# A nanobody against thiamine phosphate synthase

A proline sat in a loop of the target, its ring surrounded by side chains from all three CDRs of a nanobody. The target was thiamine phosphate synthase from Echinicola, or possibly one domain of it. Every structure and every change in binding we will look at was computed, not measured.

The target sequence: MKLILISSPNKEKEEIQTMVRLLDHGLYRLHIRKPSWSKAQMEELIEQVPTVYYSKISFHEHHELVHQYGVGGTHFKSDQLICPGSVVTSKSFHKLEDLQESPNAALDYSFISPVFDSISKPGYRQAFTTHKLSEWTAAYKGDLPFQLFALGGITPEHLPYLDSIGFDGAAIMGGIWNGENTEIRLKRFLNYKNTALK

The starting nanobody: EVQLVESGGGLVQAGGSLRLSCAASGSISSKRNYRWYRQAPGKQRELVASIYNSRQIYYVDSVKGRFTISRDNAENTLYLQMNSLKPEDTAVYYCWDREHNPIDDYYWGQGTQVTVSS

Folding the sequences together gives this model.
């Protein structure tokens, strides 16, 4: 199971330190999602990250900066058309049937969400029963041109189940950023990572 | 390891056609993404078309209806049929191949020049 970290939408205490520490400890990829940030705020953030990590980073917003800084990838929201360049290209989905659409041959990986309910986002309910999800992956996962990542309410305990039904990884946000500092966030990440190896 | 060799490029008049081929050799699996990219002078390399199977094909809007990507699994060969060529299609065309998993194991061809004269 591969692990992706999605940034908090807000500025977080020790945010850069946390990102770098997790990348140093085997985080597969980092997604920067800051829906309300200006281009200048995004530039300030990326300039604080050592360039050795840029190939592992995807931007949700301000895709022009991906080319300008040599960042590794672009991510598209469920309502956006895929506009791939020569970079890693990913997209979010909320309906299983949309994963099978022809233009998705341009993707390298996708998020399907919400897989589980989120405690940190009240009213963010699971979109799929475990039976429906398992049935769908058994029938169709092998025909996807891209890797499939679960997003929404993912805990370490979910990872063996997701692996057993054919997911390639999980994307994590609240489970890391709800830790109050870098050391707590790293400890939580290592718990995900150790459970993903099982 | 996979090796990719492109052929079929050349000079053609606007409105003409070319067929690009990409021969793949080495450790080939049936679960591969094949793509054509192109790079015009002074521009970024762009994705032109991608194919996983007969139902999962992507084309950039500028080539839809004019270009057709296809693959022959028996010959391990990727094709790009380019019809109604325009001067803006002038570029070096690159074959690209990736194993379905992991996403970091991908290969580039050396490129073939396509020049479309007005």
């Amino acid at each position: 199971m591969k692990l992706i970290l999605i940034s908090s939408p807000n500025k977080e205490k020790e945010e850069i330190q946390t990102m770098v520490r997790l990348l140093d400890h085997g985080l597969y990829r980092l997604h920067i999602r800051k829906p309300s940030w200006s281009k200048a705020q995004m530039e300030e953030l990326i300039e604080q990250v050592p360039t050795v990590y840029y190939s592992k980073i995807s931007f949700h917003e301000h895709h022009e900066l991906v080319h300008q800084y040599g960042v590794g990838g672009t991510h598209f929201k469920s309502d956006q058309l895929i506009c791939p360049g020569s970079v890693v290209t990913s997209k979010s989905f909320h309906k299983l049937e949309d994963l099978q659409e022809s233009p998705n041959a341009a993707l390298d990986y996708s998020f399907i969400s919400p897989v589980f309910d989120s405690i940190s986002k009240p009213g963010y309910r699971q979109a799929f029963t475990t039976h429906k999800l398992s049935e769908w992956t058994a029938a169709y996962k092998g025909d996807l041109p891209f890797q499939l990542f679960a997003l929404g309410g993912i805990t370490p305990e979910h990872l063996p189940y997701l692996d057993s039904i054919g997911f390639d990884g999980a994307a994590i946000m609240g489970g890391i950023w709800n830790g109050e500092n870098t050391e707590i966030r790293l400890k939580r990440f290592l718990n995900y990572k150790n459970t993903a190896l099982k | 390891e996979v090796q990719l060799v492109e052929s079929g490029g050349g000079l053609v008049q606007a409105g003409g056609s070319l067929r690009l081929s990409c021969a793949a050799s080495g450790s080939i699996s049936s679960k591969r993404n094949y793509r054509w990219y192109r790079q015009a002078p002074g521009k970024q390399r762009e994705l032109v078309a991608s194919i996983y199977n007969s139902r999962q094909i992507y084309y950039v809007d500028s080539v839809k209806g004019r270009f057709t990507i296809s693959r022959d699994n028996a010959e391990n060969t990727l094709y790009l049929q380019m019809n109604s060529l325009k001067p803006e299609d002038t570029a070096v065309y690159y074959c690209w191949d990736r194993e379905h998993n992991p996403i970091d194991d991908y290969y580039w061809g050396q490129g073939t020049q396509v020049t479309v004269s007005s």

Numbering runs sequentially along each chain, not by an antibody scheme. That proline was target P145. Every edit was to the binder, and each variant was built on the current lead and compared with it.

## The CDR2 aromatics and the target's aspartate

Set against the starting design, Y58Q was predicted to bind far less well. This CDR2 tyrosine had lain against target P84, P103 and A106, and with glutamine no reliable pose emerged. That nonpolar patch presumably favored a broad ring over an amide.

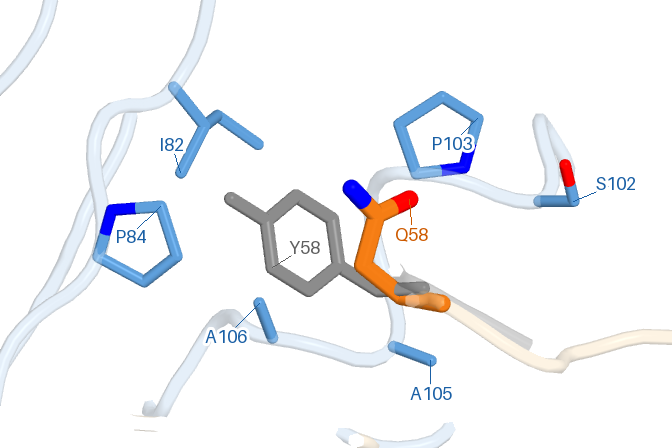
Y58Q near target P84, P103 and A106, with the old side chain gray, the new one orange and target residues blue. In every panel, a dashed line is a polar contact in that particular model; the text goes by what most predictions agree on, which may be fewer bonds.

Y52V was likely a major setback. Y52, also in CDR2, had covered target D143, L144 and P145 and hydrogen-bonded to the G142 backbone. The variant could not be placed with confidence, perhaps because valine was too short to span the loop.

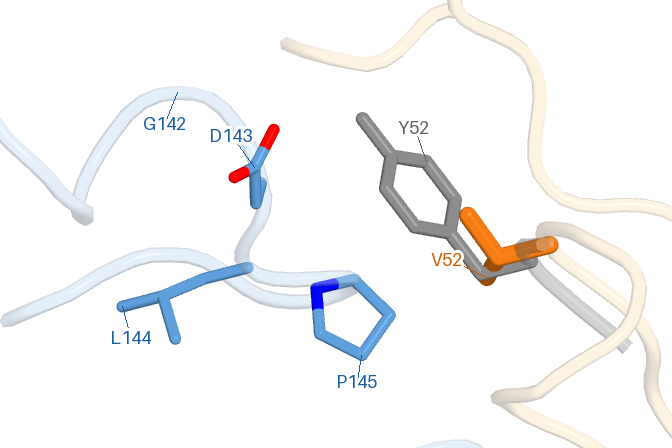
Y52V beside target G142 through P145.

With R35N, the modelled association deteriorated sharply. The CDR1 arginine had made a salt bridge with target D108 and hydrogen bonds to the A106 and L107 backbone. Asparagine has neither that reach nor that charge, which may be why no trustworthy complex appeared.

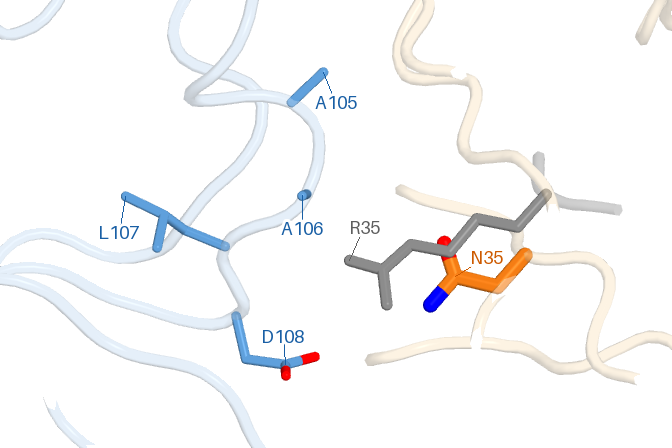
R35N near target A106, L107 and D108.

## The flanks of the proline loop

For N101R, in CDR3, the computed outcome was flat. Asparagine's hydrogen bond to target Q147 disappeared, arginine found no stable partner, and binder I103 traded target Q147 for V88. That bond seemed dispensable, and the starting design remained the current lead.

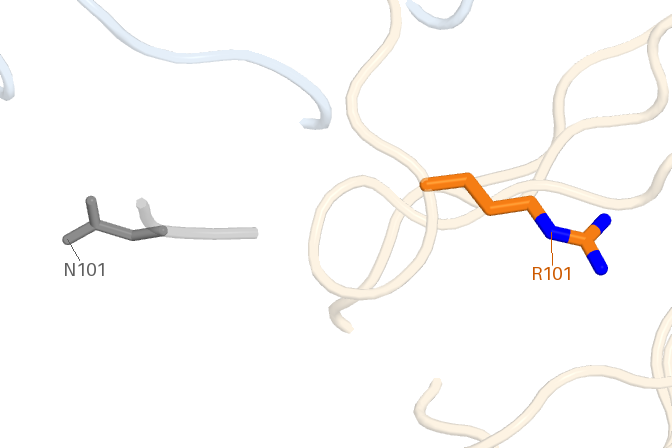
N101R, with the old binder laid onto the new pose and no target residue close enough to draw.

Q56F stood out as probably far tighter in the model. In CDR2, glutamine had touched only target P145. Phenylalanine kept that contact and added Q100, E101, S102, N104 and A105, apparently bridging two stretches of the target. Although binder Y52 lost its hydrogen bond, this became the current lead.

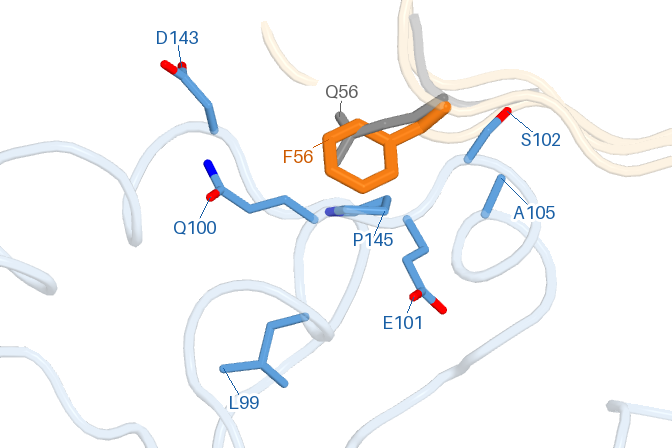
Q56F among target Q100, E101, S102, A105 and P145.

Against that lead, Y52F/R55L/Y58L was predicted to be much inferior. F52 kept the tyrosine's packing, but L55 only grazed target S102, losing a backbone hydrogen bond, and L58 missed target P84. Binder I57 also lost its backbone pairing with S102. This variant alone could not apportion the blame.

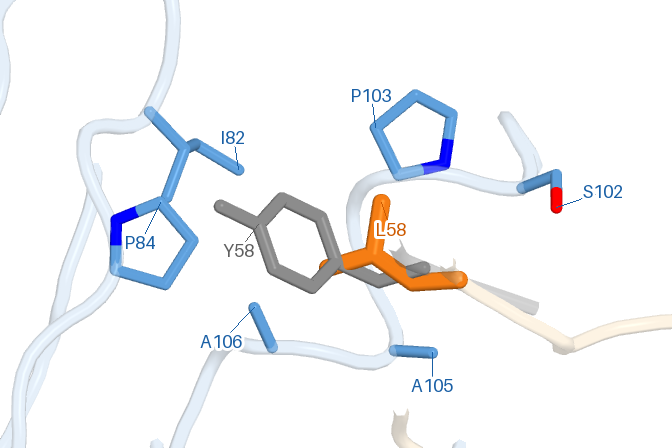
The Y58L edit near target P84, S102, P103 and A106.

N33V was likely an improvement in computed binding. The CDR1 asparagine had hydrogen-bonded to the backbone of target A105 and P145. Valine instead rested against P145, while binder R98 gained a bond to the target L107 backbone. A small nonpolar group seemed to suit the proline ring, and V33 was carried forward.

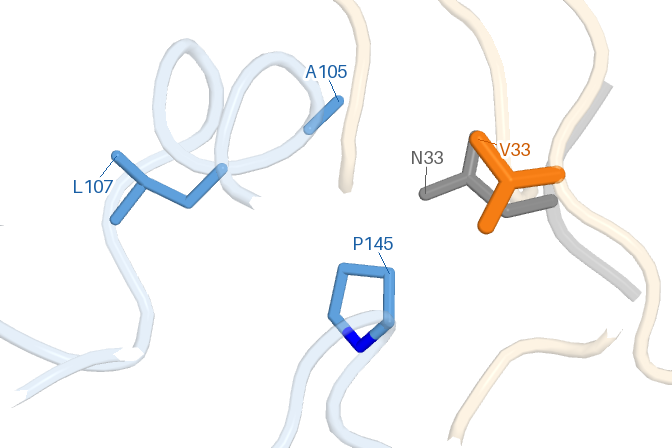
N33V near target A105, L107 and P145.

## Around the CDR2 contacts

With Y58L alone, predicted binding fell steeply. Leucine held target P103 and A106 but not P84. Binder L47 lost target A106, and binder I57 lost its backbone pairing with target S102; new contacts from binder R55 to target Q100 did not compensate. Being nonpolar was evidently not enough here, and this edit could have accounted for the triple variant's decline.

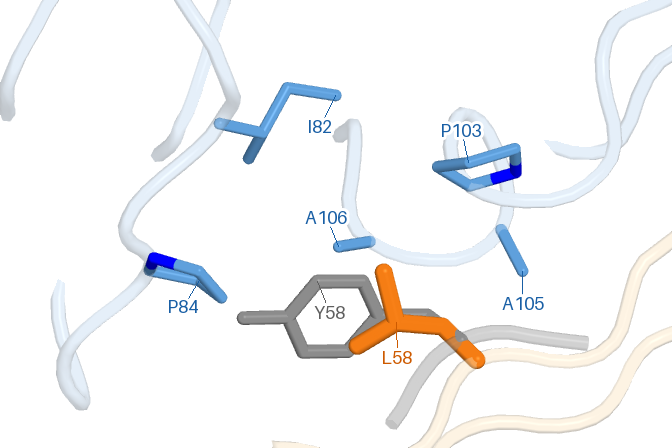
Y58L near target P84, P103 and A106.

The calculation for H100K came out about even. In CDR3, histidine had leaned on target P145. Lysine lay against L144 and hydrogen-bonded to the G142 and L144 backbone, but approached the like-charged target K141, while binder K31 lost its own bond to G142. Gains and costs may have cancelled, and the edit was not adopted.

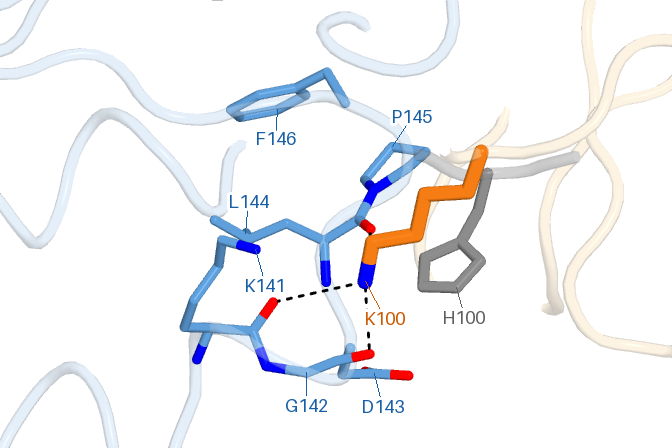
H100K near target K141, G142, L144 and P145.

Y52F was probably indistinguishable from the current lead in predicted binding. Phenylalanine covered target D143, L144 and P145 just as tyrosine had, suggesting that the ring mattered and the hydroxyl did not. The lead kept its tyrosine.

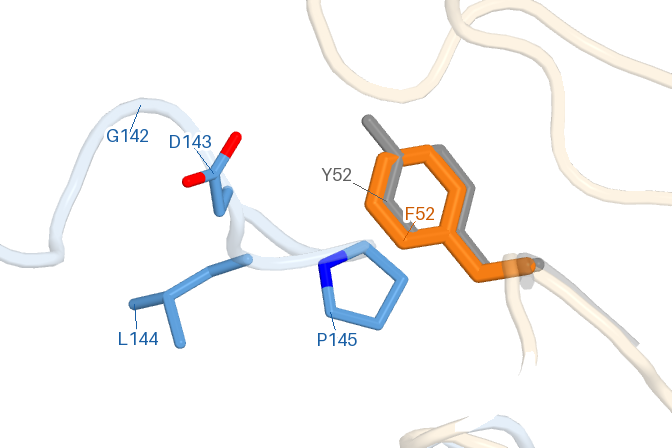
Y52F against target D143, L144 and P145.

Compared with the current lead, R55F was also predicted to bind about equally. The hydrogen bond to target S102 came from the binder's backbone, so it survived. The new ring touched target Q100 and S102, but neighboring F56 slipped off target N104 and A105, a possible offset. R55 stayed.

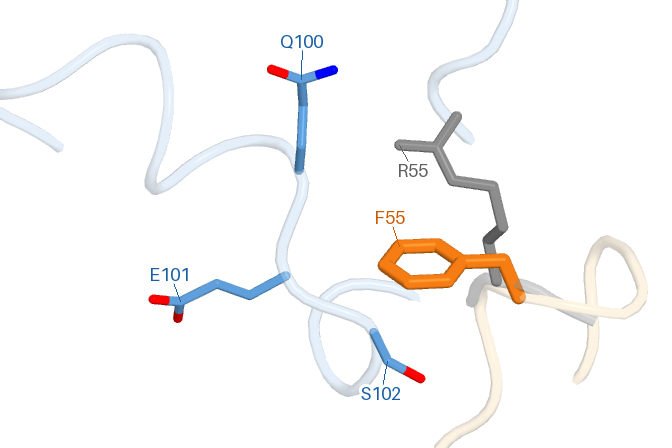
R55F beside target Q100, E101 and S102.

## The rim and face of the proline loop

K31Y was likely a wash in the model. The CDR1 lysine had hydrogen-bonded to the target G142 backbone, whereas tyrosine made no lasting contact. This rim position seemed to contribute little, and the current lead was unchanged.

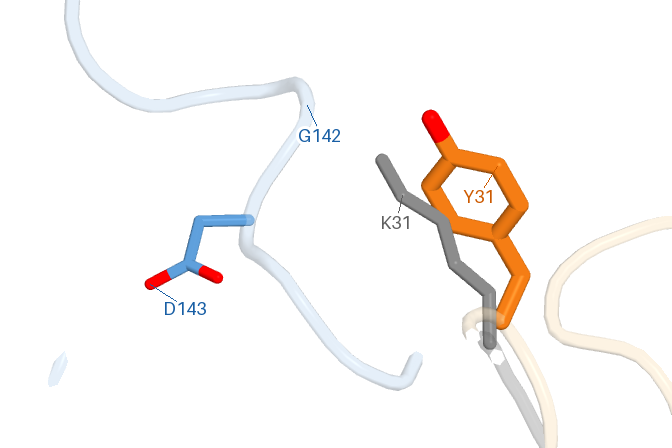
K31Y near target G142 and D143.

With V33W/F56H/H100W, the computed association weakened drastically. All three original residues had touched target P145, and the variant yielded no dependable pose. Two tryptophans may have crowded the proline, or histidine may have replaced phenylalanine poorly; the effects could not be separated.

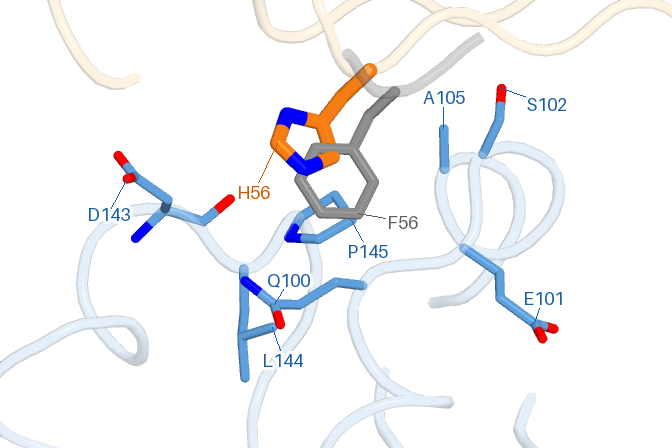
The F56H edit near target Q100, E101, A105 and P145.

For Y52I, the computed outcome was strongly negative. Isoleucine retained target P145 but lost D143 and L144, and binder F56 came off target N104 and A105. As with valine, a branched side chain seemed a poor substitute for a flat ring along this loop.

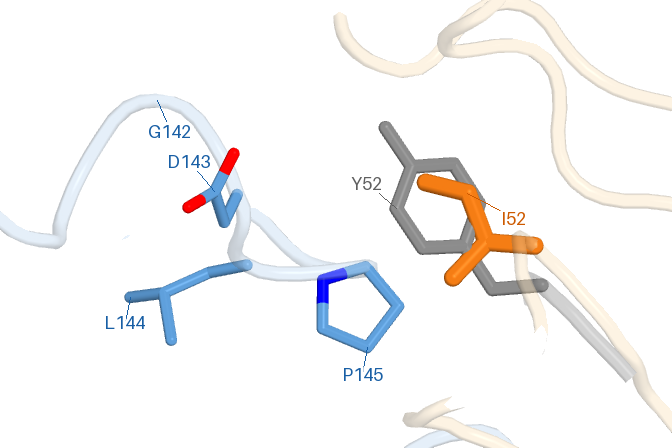
Y52I beside target D143, L144 and P145.

F56G registered as probably looser than the current lead. Glycine merely brushed target A105 and P145, giving up the ring's contacts with Q100, E101 and N104, and binder V33 lost P145 too. A few contacts formed elsewhere, but apparently did not replace the ring.

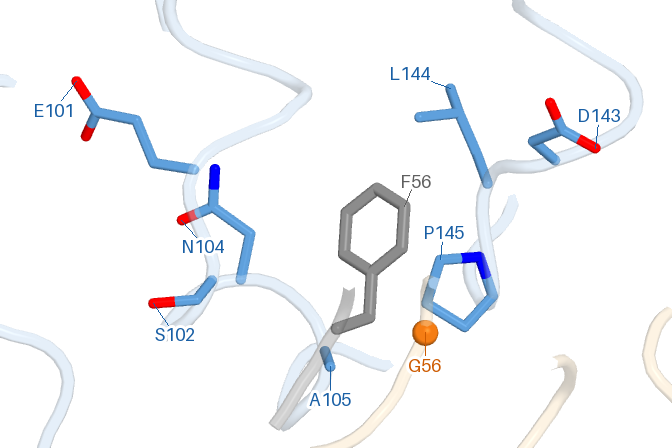
F56G near target E101, N104, A105 and P145.

## The alanine contact and the loop backbone

Set against the current lead, S50K was predicted to be far inferior. The CDR2 serine had nestled against target A105 and hydrogen-bonded to its backbone. With lysine, no credible pose was found, plausibly because a long, charged side chain had no room there.

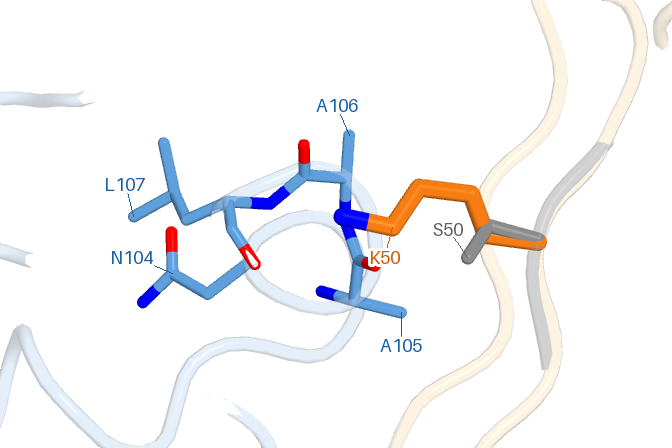
S50K, with the variant laid onto the earlier design's pose, near target N104 through L107.

Y52E was likely a setback for modelled binding. Glutamate, like isoleucine, kept only target P145, again pointing to the missing ring, and its charge may have sat poorly near target D143. The contacts did not explain why it lost less than isoleucine.

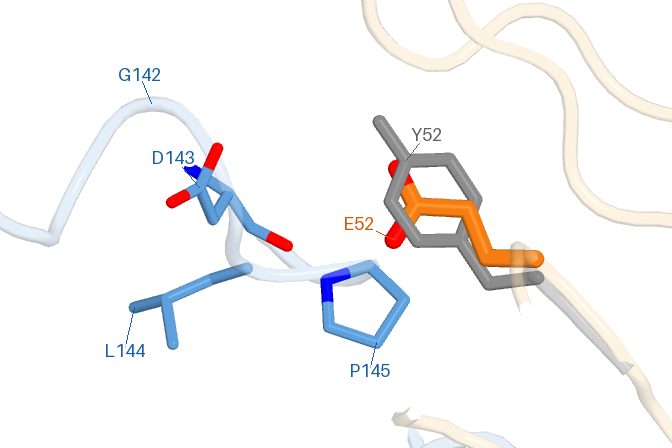
Y52E near target D143, L144 and P145.

With Y52F/H100K/P102D, the predicted association improved. F52 preserved the packing on target D143, L144 and P145. K100 touched P145 and bonded to the target G142 backbone, still close to K141. In CDR3, P102 had scarcely reached target Q147, and D102 had no consistent partner, though binder N101 gained a backbone hydrogen bond to target K2.

The first two edits had each been neutral alone, but P102D was never tested alone, so the gain belonged to the combination, and the contacts did not clearly explain it. All three edits were kept.

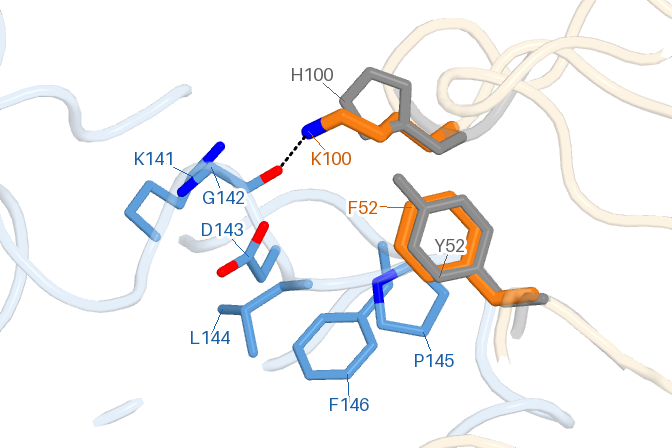
H100K and Y52F near target K141 through F146.

## The whole interface

That variant, N33V/Y52F/Q56F/H100K/P102D relative to the start, was the overall best. It had a confidently modelled interface and was predicted to bind far better than the starting nanobody.

Its sequence: EVQLVESGGGLVQAGGSLRLSCAASGSISSKRVYRWYRQAPGKQRELVASIFNSRFIYYVDSVKGRFTISRDNAENTLYLQMNSLKPEDTAVYYCWDREKNDIDDYYWGQGTQVTVSS

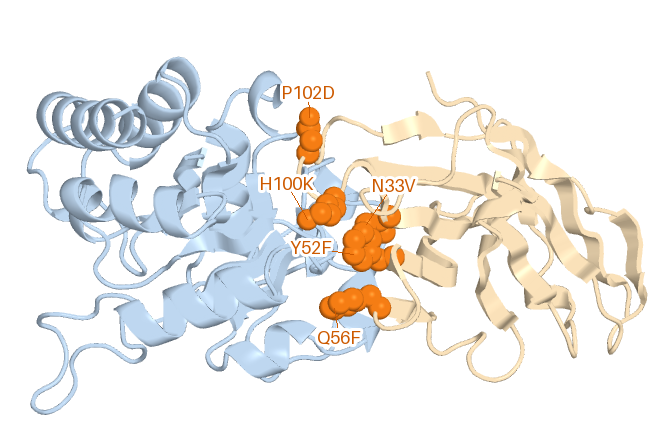
The final complex, with the target pale blue, the binder pale orange and side chains that differ from the start as orange spheres.

So what did this target want? The predictions favored three aromatic rings in the binder's CDR2: tyrosine or phenylalanine at 52 along target D143 to P145, phenylalanine at 56 between P145 and the Q100 to A105 stretch, and tyrosine at 58 across P84, P103 and A106. In the binder, they also favored a small nonpolar valine at 33 against target P145, arginine at 35 paired with target D108, and a compact serine at 50 against target A105.

Binder positions 31, 55, 100 and 101 each tolerated the single edit tried, and D102 was favored only as part of a combination. The predictions argued against replacing the rings with smaller or nonaromatic side chains, giving up the arginine at 35, putting lysine at 50, or changing several residues around the proline at once in ways that added much bulk.